# A minibinder against a ribonuclease P protein

An exposed phenylalanine on a helix near the start of the chain marks this site, with a β-strand edge and a spread of lysines and arginines nearby. The target is the ribonuclease P protein component of an unclassified gammaproteobacterium, possibly just one domain of it.

Target sequence: MRSSAEFDSVFKTPSEKVHSTSFLVLAKHLSGTPGTLGLVVGKKNIPKAVARNRFKRIVRESFRHLKTRNIDYVVLAKRPPKTETKKTLRRALDDAFLKIAAAGAPDDQ

Starting binder, 72 residues: MDIETAIILANAEVQRKGLDPNSEEGREEMKEYFEDNGVSEREVQRNPELYEEVLEEVENGELELDFEVLPQ

Backbone model:
């Protein structure tokens, strides 16, 4: 049973999608509720547990810098390219989160 | 959305709802997901190996789902 028939989860009906080589961000703007961060990380895409935990940590660090509320995010890990570094991943995540936050009604200056 | 991503996210949605992906309800949820995201049933059926690989990942507990609330 859904808590609201008018709203679907971020997985099914996102309002924004940002694609990158090593991740996909889905987002949905909410009304009046705290937002969440969902992480979907599979062994198929990132075989080593240490690397999966590092990916999650980088996503969480980028997410922590957000000042917006009322947005649900889901980040899906994809296979990273050989050229990806920690720094390039973080920059891409920061850009994706900011793009999504700017697309909705801002709740912060 | 590419077919691999769609299959992974459909399984994540089923897992998020606590449904068995091999149940009728779980399969119906995946079908709805594909329809909502513009992925045809024909395209999924043309990628049976990929579908089975992701399903195996889920069954082995290797598709990790973490959720947390934004800090105040």
């Amino acid at each position: 049973m859904r808590s609201s028939a008018e709203f679907d989860s971020v997985f099914k009906t996102p309002s924004e999608k940002v694609h990158s080589t090593s991740f996909l961000v889905l987002a949905k703007h909410l009304s009046g509720t705290p937002g969440t961060l969902g992480l979907v990380v599979g062994k198929k895409n990132i075989p080593k547990a240490v690397a999966r935990n590092r990916f999650k940590r980088i996503v969480r660090e980028s997410f922590r810098h957000l000042k917006t509320r009322n947005i649900d995010y889901v980040v899906l890990a994809k296979r990273p390219p050989k050229t990806e570094t920690k720094k390039t991943l973080r920059r891409a995540l920061d850009d994706a989160f900011l793009k999504i936050a700017a697309a909705g009604a801002p709740d912060d200056q | 959305m590419d077919i691999e991503t769609a299959i992974i996210l459909a399984n994540a949605e089923v897992q998020r709802k606590g449904l068995d992906p091999n149940s009728e309800e779980g399969r119906e949820e995946m079908k709805e997901y594909f329809e909502d995201n513009g992925v045809s049933e024909r395209e999924v059926q043309r990628n049976p190996e990929l579908y089975e690989e992701v399903l195996e990942e889920v069954e082995n507990g290797e598709l990790e789902l973490d959720f947390e609330v934004l800090p105040q």

All structures and binding changes described here are computed from modelled interfaces, and none is measured. Each candidate is made from the best design so far, the incumbent, and compared with it. Changes are always in the binder, and the contact partners named are always the target's.

## 1. Positions 57 and 64

The first candidate changes glutamate 57 to tryptophan and glutamate 64 to isoleucine. Glu57, on the fourth helix, hydrogen-bonds to the backbone of the target's Lys43 and Lys44. Glu64, on the binder's strand, pairs with Val41 and forms salt bridges with Arg52 and Lys56.

The calculation strongly disfavors the pair and finds no reliable bound arrangement. Removing acids from this basic surface is a plausible cause, though the changes cannot be separated.

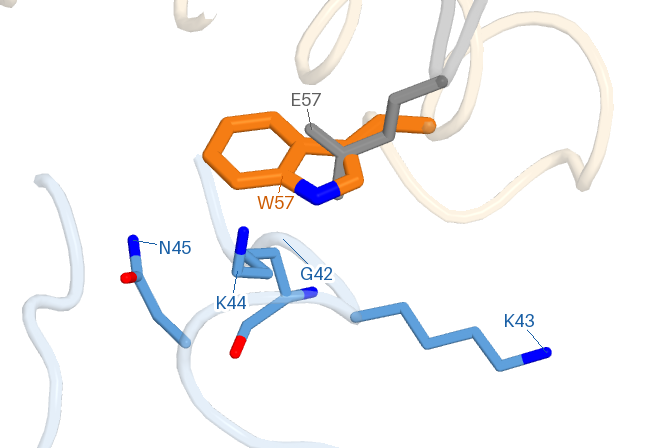
Glutamate 57 to tryptophan near Gly42, Lys43, Lys44 and Asn45, with the old side chain gray, the new one orange and target residues blue. The close-ups each come from a single predicted structure, whose polar contacts are dashed; the text counts only contacts that most of the models share.

## 2. Positions 53 and 67

Next come glutamate 53 to alanine and phenylalanine 67 to methionine. Helical Glu53 forms a salt bridge with the target's Lys44, while Phe67, on the strand, rests against Phe11 and Gly38.

Predicted binding is about the same, and the incumbent stays. Both replacements only graze the target, suggesting that neither original side chain is essential.

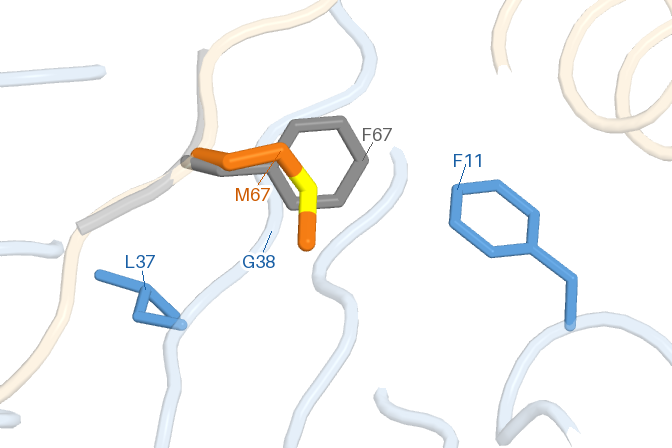
Phenylalanine 67 to methionine beside the target's Phe11, Leu37 and Gly38.

## 3. Positions 50 and 69

This candidate changes leucine 50 to isoleucine and valine 69 to proline. Helical Leu50 brushes the target's Lys44, and Val69, at the strand's end, skims Pro34, Gly35 and Thr36.

The calculation shows no preference. Ile50 makes no lasting contact and Pro69 remains peripheral, so probably little is at stake.

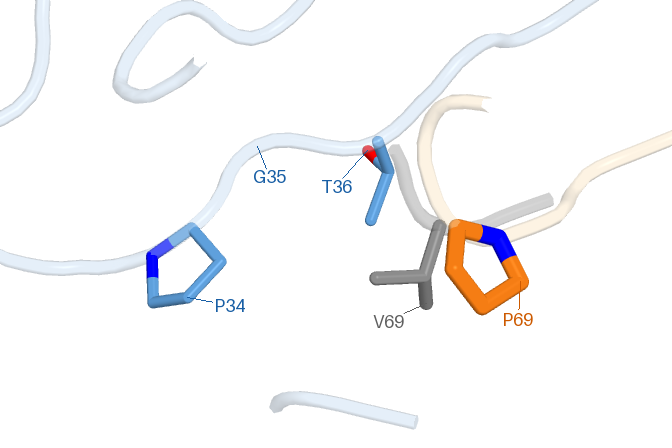
Valine 69 to proline near the target's Pro34, Gly35 and Thr36.

## 4. Position 13

On the first helix, the change is glutamate 13 to tyrosine. Glu13 hydrogen-bonds to the target's Ser9 and lies against Phe11, the exposed phenylalanine.

The candidate is predicted to bind more tightly and becomes the incumbent. Tyr13 spreads across Asp8, Phe11 and Lys12, and the binder's Asp36 gains a salt bridge with Lys12. A broad ring probably covers this partly nonpolar patch better than a carboxylate does.

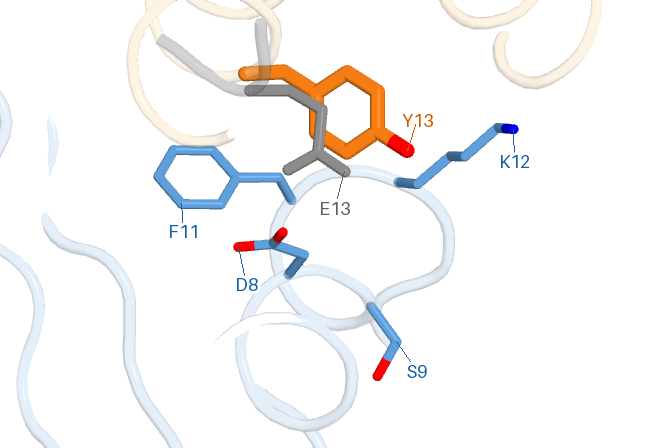
Glutamate 13 to tyrosine among the target's Asp8, Ser9, Phe11 and Lys12.

## 5. Position 36

Changing aspartate 36 to asparagine removes the charge from the second-helix residue that now pairs with the target's Lys12.

Predicted binding holds level, so Asp36 stays. Asn36 hardly reaches the lysine. The salt bridge seems to be worth little, perhaps because water competes for it.

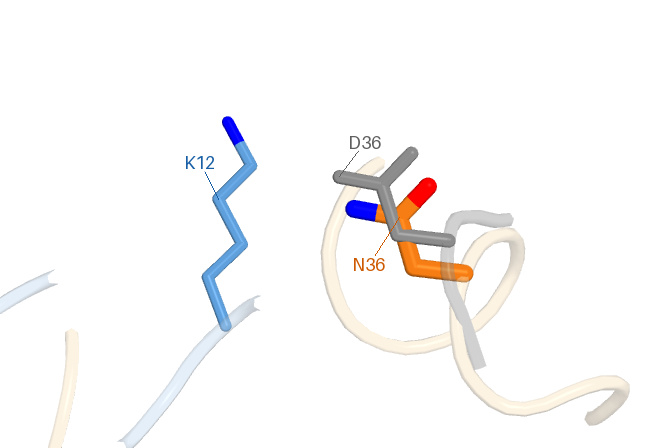
Aspartate 36 to asparagine beside the target's Lys12.

## 6. Positions 64 and 68

The strand receives glutamate 64 to leucine and glutamate 68 to aspartate. Glu64 bridges to the target's Arg52 and Lys56, and Glu68 to Arg60 and Arg64.

This design is predicted to bind much more weakly. Backbone pairing survives, but Leu64 loses its salt bridges and the shorter Asp68 reaches only Arg60. Strand pairing apparently needs support from charged side chains.

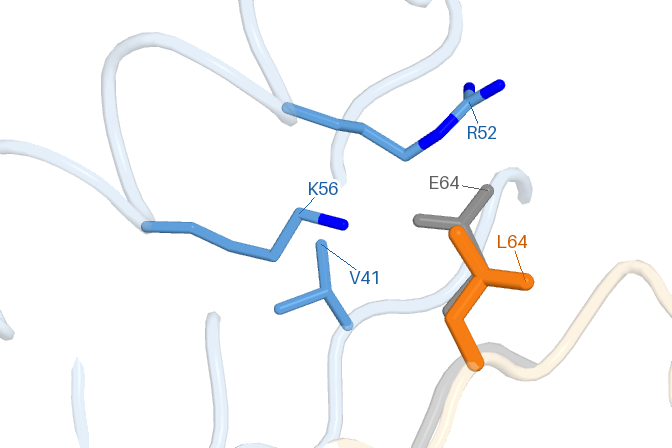
Glutamate 64 to leucine near the target's Val41, Arg52 and Lys56.

## 7. Position 4

Early in the first helix, the candidate changes glutamate 4 to tryptophan. Glu4 forms salt bridges with the target's Lys44 and Arg79.

The calculation disfavors it heavily. Trp4 merely brushes Asn45, and a new contact between the binder's Ile8 and the target's Leu76 does not compensate. An acid likely anchors this helix between the basic loops.

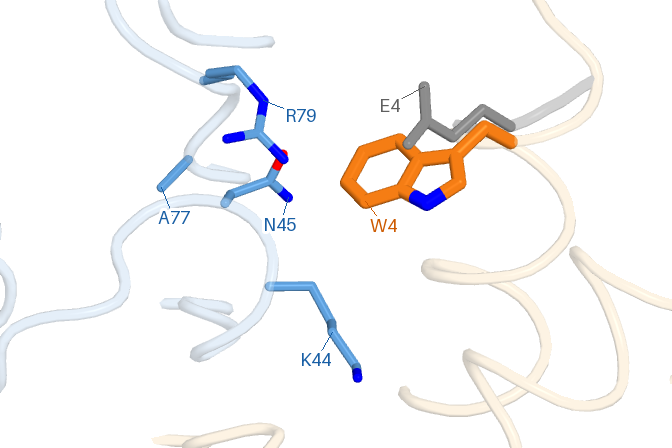
Glutamate 4 to tryptophan near the target's Lys44, Asn45 and Arg79.

## 8. Positions 16 and 70

Here the changes are arginine 16 to tyrosine and leucine 70 to proline. Arg16, on the first helix, pairs with the target's Asp8. Leu70, in the tail, hydrogen-bonds to the Gly35 backbone and touches Phe63, Arg64 and Arg69.

Predicted binding barely moves, and neither change is kept. Tyr16 covers Phe7, Asp8 and Phe11 and hydrogen-bonds to Ser4 and Asp8. Proline, lacking an amide hydrogen, gives up the backbone bond, so a gain and a loss may cancel.

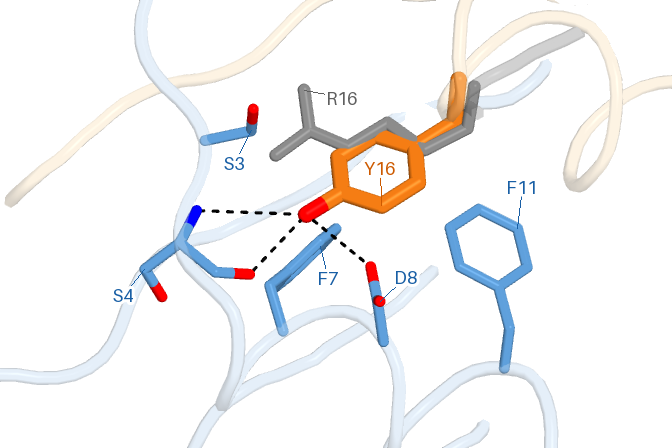
Arginine 16 to tyrosine near the target's Ser4, Phe7, Asp8 and Phe11.

## 9. Positions 32 and 66

This candidate combines glutamate 32 to serine with aspartate 66 to glutamate. Glu32, on the second helix, pairs with the target's Lys12. Asp66, mid-strand, bonds to the Leu39 backbone and bridges to Lys56 and Arg60.

The calculation favors the pair, and both carry forward. Ser32 hydrogen-bonds to Lys12, while Glu66 keeps the same partners. Its longer reach might improve the salt bridges, but the contacts do not show which change helps.

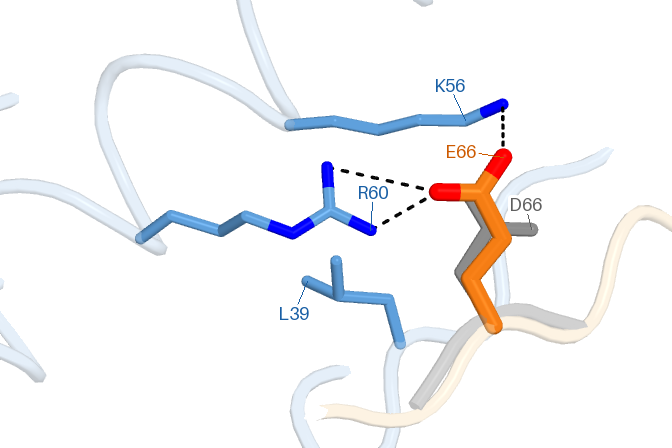
Aspartate 66 to glutamate beside the target's Leu39, Lys56 and Arg60.

## 10. Position 68

The next change is glutamate 68 to phenylalanine. Glu68 pairs with the backbone of the target's Leu37, touches Phe63 and bridges to Arg60 and Arg64.

The result is a computed tie, leaving Glu68 in place. Phe68 retains the backbone bond and lies against Leu37, Arg60 and Phe63. Nonpolar contact seems to make up for the lost charge.

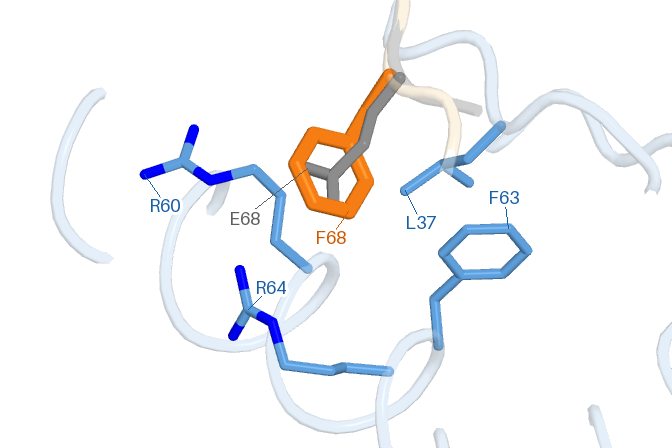
Glutamate 68 to phenylalanine among the target's Leu37, Arg60, Phe63 and Arg64.

## 11. Position 67

The change of phenylalanine 67 to methionine returns on its own. In this incumbent the ring contacts the target's Phe7 and Gly38.

The calculation is again indifferent, and Phe67 remains. Met67 still meets Phe7, so a flexible nonpolar chain appears sufficient.

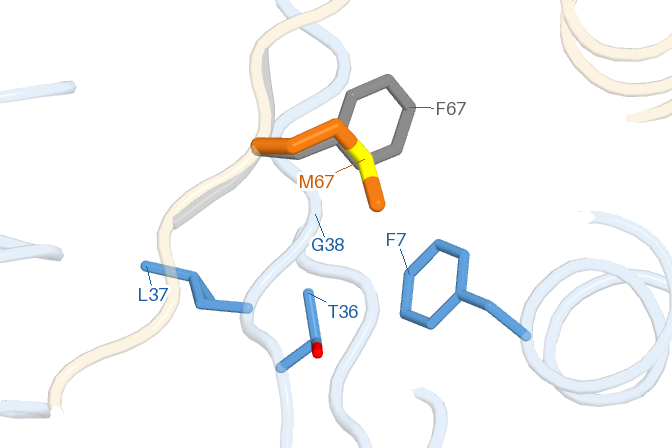
Phenylalanine 67 to methionine near the target's Phe7, Thr36, Leu37 and Gly38.

## 12. Positions 16 and 37

Now arginine 16 to tyrosine accompanies asparagine 37 to histidine. Arg16 pairs with the target's Asp8, while Asn37, on the second helix, only skims Phe11, Lys12 and Lys17.

Tighter binding is predicted, making this the incumbent. Tyr16 again covers Phe7, Asp8 and Phe11, and the binder's Lys17 gains a salt bridge with Asp8. His37 touches Pro14 and hydrogen-bonds to the target's Lys17 and the backbone of Phe11 and Lys12. The rings probably enclose the target's helix more fully, although neither is tested alone.

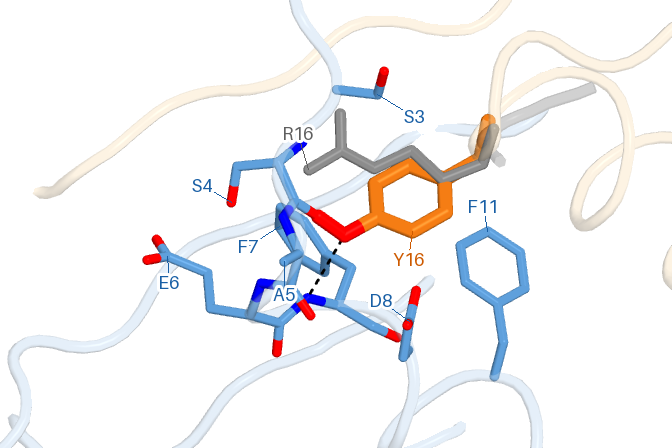
Arginine 16 to tyrosine against the target's Ser4, Phe7, Asp8 and Phe11.

## 13. Position 12

In the middle of the first helix, the change is alanine 12 to arginine. Ala12 sits against the target's Val40.

The calculation strongly disfavors this candidate and cannot place it on the target with confidence. A long, charged side chain probably has no room in this nonpolar space.

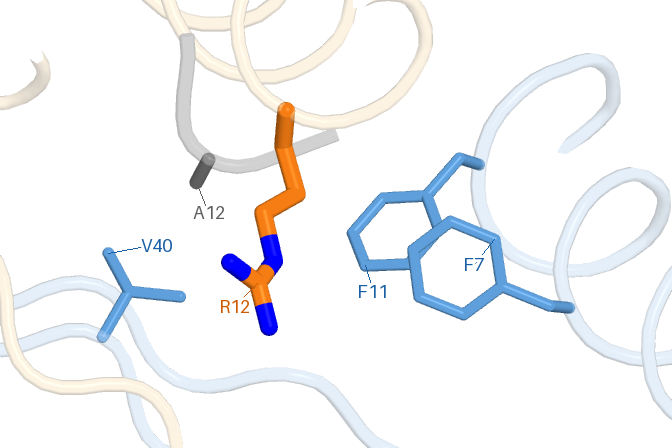
Alanine 12 to arginine near the target's Phe7, Phe11 and Val40.

## 14. Position 33

Changing tyrosine 33 to phenylalanine removes a hydroxyl from the second helix. Tyr33 contacts the target's Phe11 and Lys12 and hydrogen-bonds to the Phe11 backbone.

This design is predicted to bind more tightly and takes over as incumbent. Phe33 keeps only the contact with Phe11, so the contacts alone do not explain the gain. With the binder's His37 also bonding to that backbone, burying the hydroxyl may cost more than it returns.

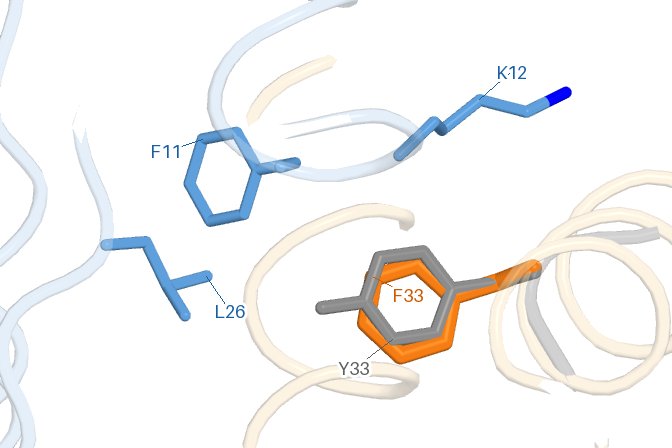
Tyrosine 33 to phenylalanine beside the target's Phe11, Lys12 and Leu26.

## 15. Position 64

The candidate changes glutamate 64 to methionine, with nothing else altered. Glu64 still bridges to the target's Arg52 and Lys56.

Weaker binding is predicted. Met64 keeps only the backbone bond to Val41. Together with the isoleucine and leucine candidates, this suggests that the position needs its negative charge.

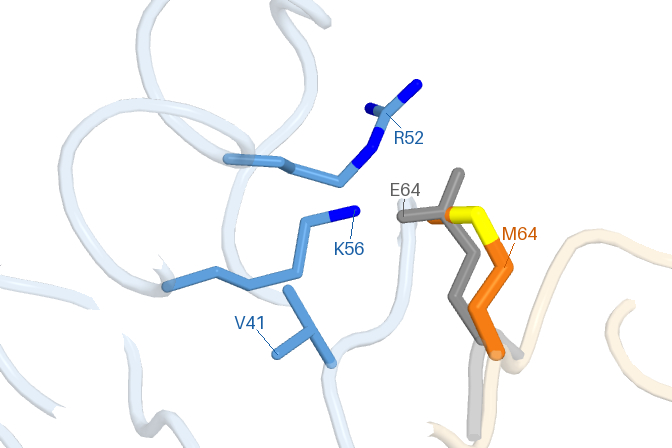
Glutamate 64 to methionine near the target's Val41, Arg52 and Lys56.

## 16. Positions 57 and 66

The changes are glutamate 57 to valine and glutamate 66 to phenylalanine. Glu57 bonds to the backbone of the target's Lys43 and Lys44, and Glu66 bridges to Lys56 and Arg60.

The pair is sharply disfavored by the calculation. Val57 scarcely reaches Lys44, while Phe66 keeps its backbone pairing and touches Lys56 without offsetting its charge. Either loss of polar contact could be responsible.

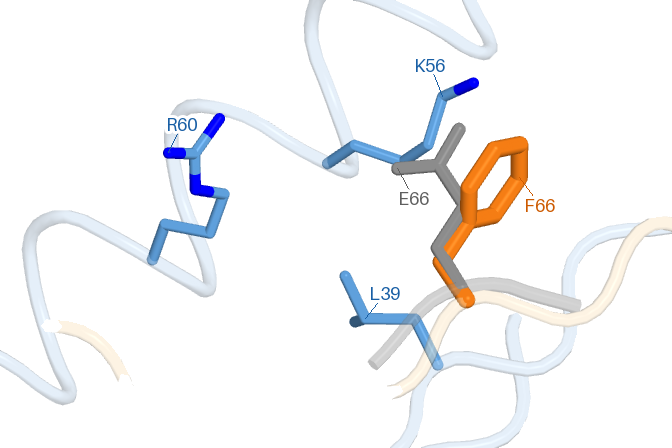
Glutamate 66 to phenylalanine beside the target's Leu39, Lys56 and Arg60.

## 17. Positions 13 and 37

This candidate changes tyrosine 13 to methionine and histidine 37 to glutamate. Tyr13 covers the target's Asp8, Phe11 and Lys12, and His37 bonds to the backbone of the latter two and to Lys17.

Predicted binding is far weaker. Met13 loses Asp8, Glu37 makes only a salt bridge with the target's Lys17, and the binder's Tyr16 loses its hydrogen bonds. The rings seem to work as a group, for which an added charge pair is no substitute.

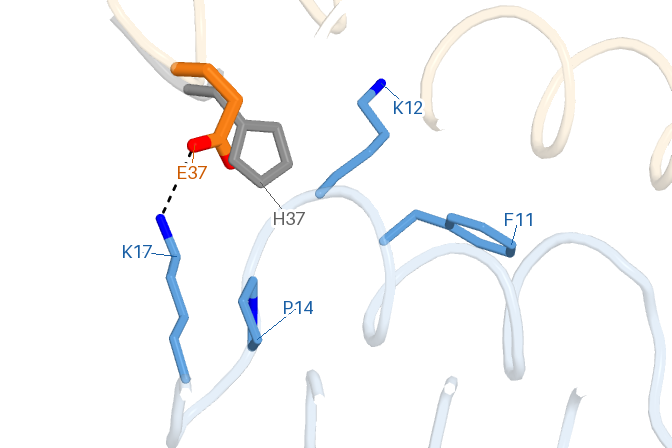
Histidine 37 to glutamate near the target's Phe11, Lys12, Pro14 and Lys17.

## 18. Position 63

At the start of the strand, the change is leucine 63 to glutamate. Leu63 rests on the target's Val40.

The candidate is predicted to bind much more weakly. Glu63 only grazes Val40, Val41 and Gly42, and the binder's Glu57 loses its bond to Lys43. Even on a basic target, an acid appears ill suited to a nonpolar spot.

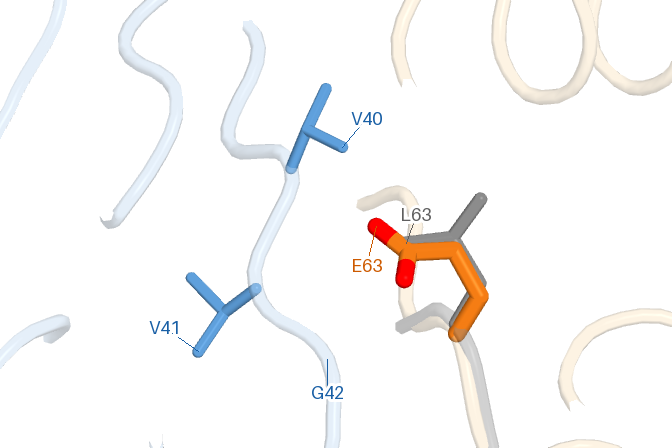
Leucine 63 to glutamate beside the target's Val40, Val41 and Gly42.

## 19. Positions 62 and 65

Here glutamate 62 to leucine is joined by leucine 65 to isoleucine. Glu62, in the loop before the strand, makes a backbone bond and a salt bridge with the target's Lys43. Leu65 lightly touches Leu39 and Val40.

The calculation disfavors them by a wide margin. Leu62 keeps the backbone bond but loses the salt bridge, and Ile65 stays marginal. The missing charge is a likely cause, though branching at position 65 could contribute.

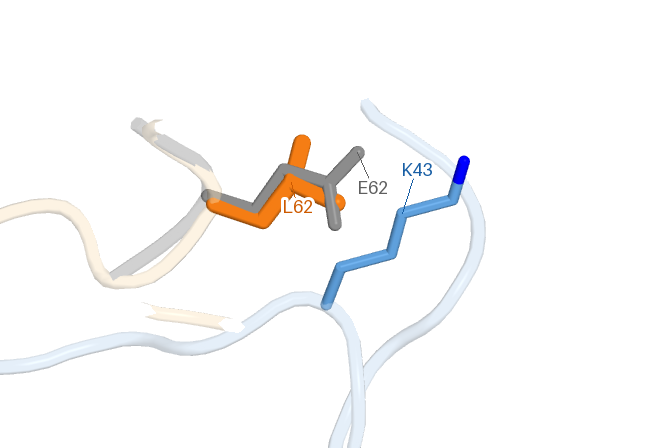
Glutamate 62 to leucine beside the target's Lys43.

## What the predictions favor

The best design is candidate 14, carrying Tyr13, Tyr16, Ser32, Phe33, His37 and Glu66. It is predicted to bind much more tightly than the starting design, through a confidently modelled interface.

Final binder: MDIETAIILANAYVQYKGLDPNSEEGREEMKSFFEDHGVSEREVQRNPELYEEVLEEVENGELELEFEVLPQ

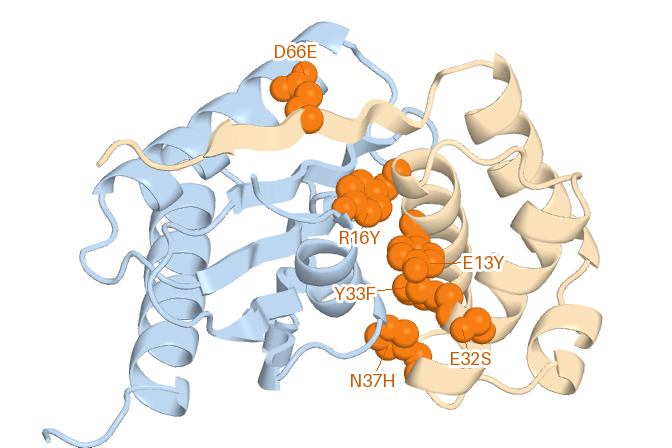
The final complex, with the target pale blue, the binder pale orange and side chains that differ from the start as orange spheres.

Around the target's Phe11, the predictions favor rings: tyrosine at binder position 13, phenylalanine at 33 and, as a pair, Tyr16 and His37. Against the target's Val40, they favor nonpolar side chains, small at position 12 and leucine at 63.

Along the target's strand edge, they favor backbone pairing supported by acids that reach the surrounding lysines and arginines. The evidence is direct for the binder's Glu4 and Glu64, and comes from combined changes for Glu57, Glu62 and Glu66. Positions 36, 53, 67 and 68 appear more tolerant. The changes to avoid are those that put a charge against Val40, replace the anchoring acids with nonpolar groups, or break up the rings around Phe11.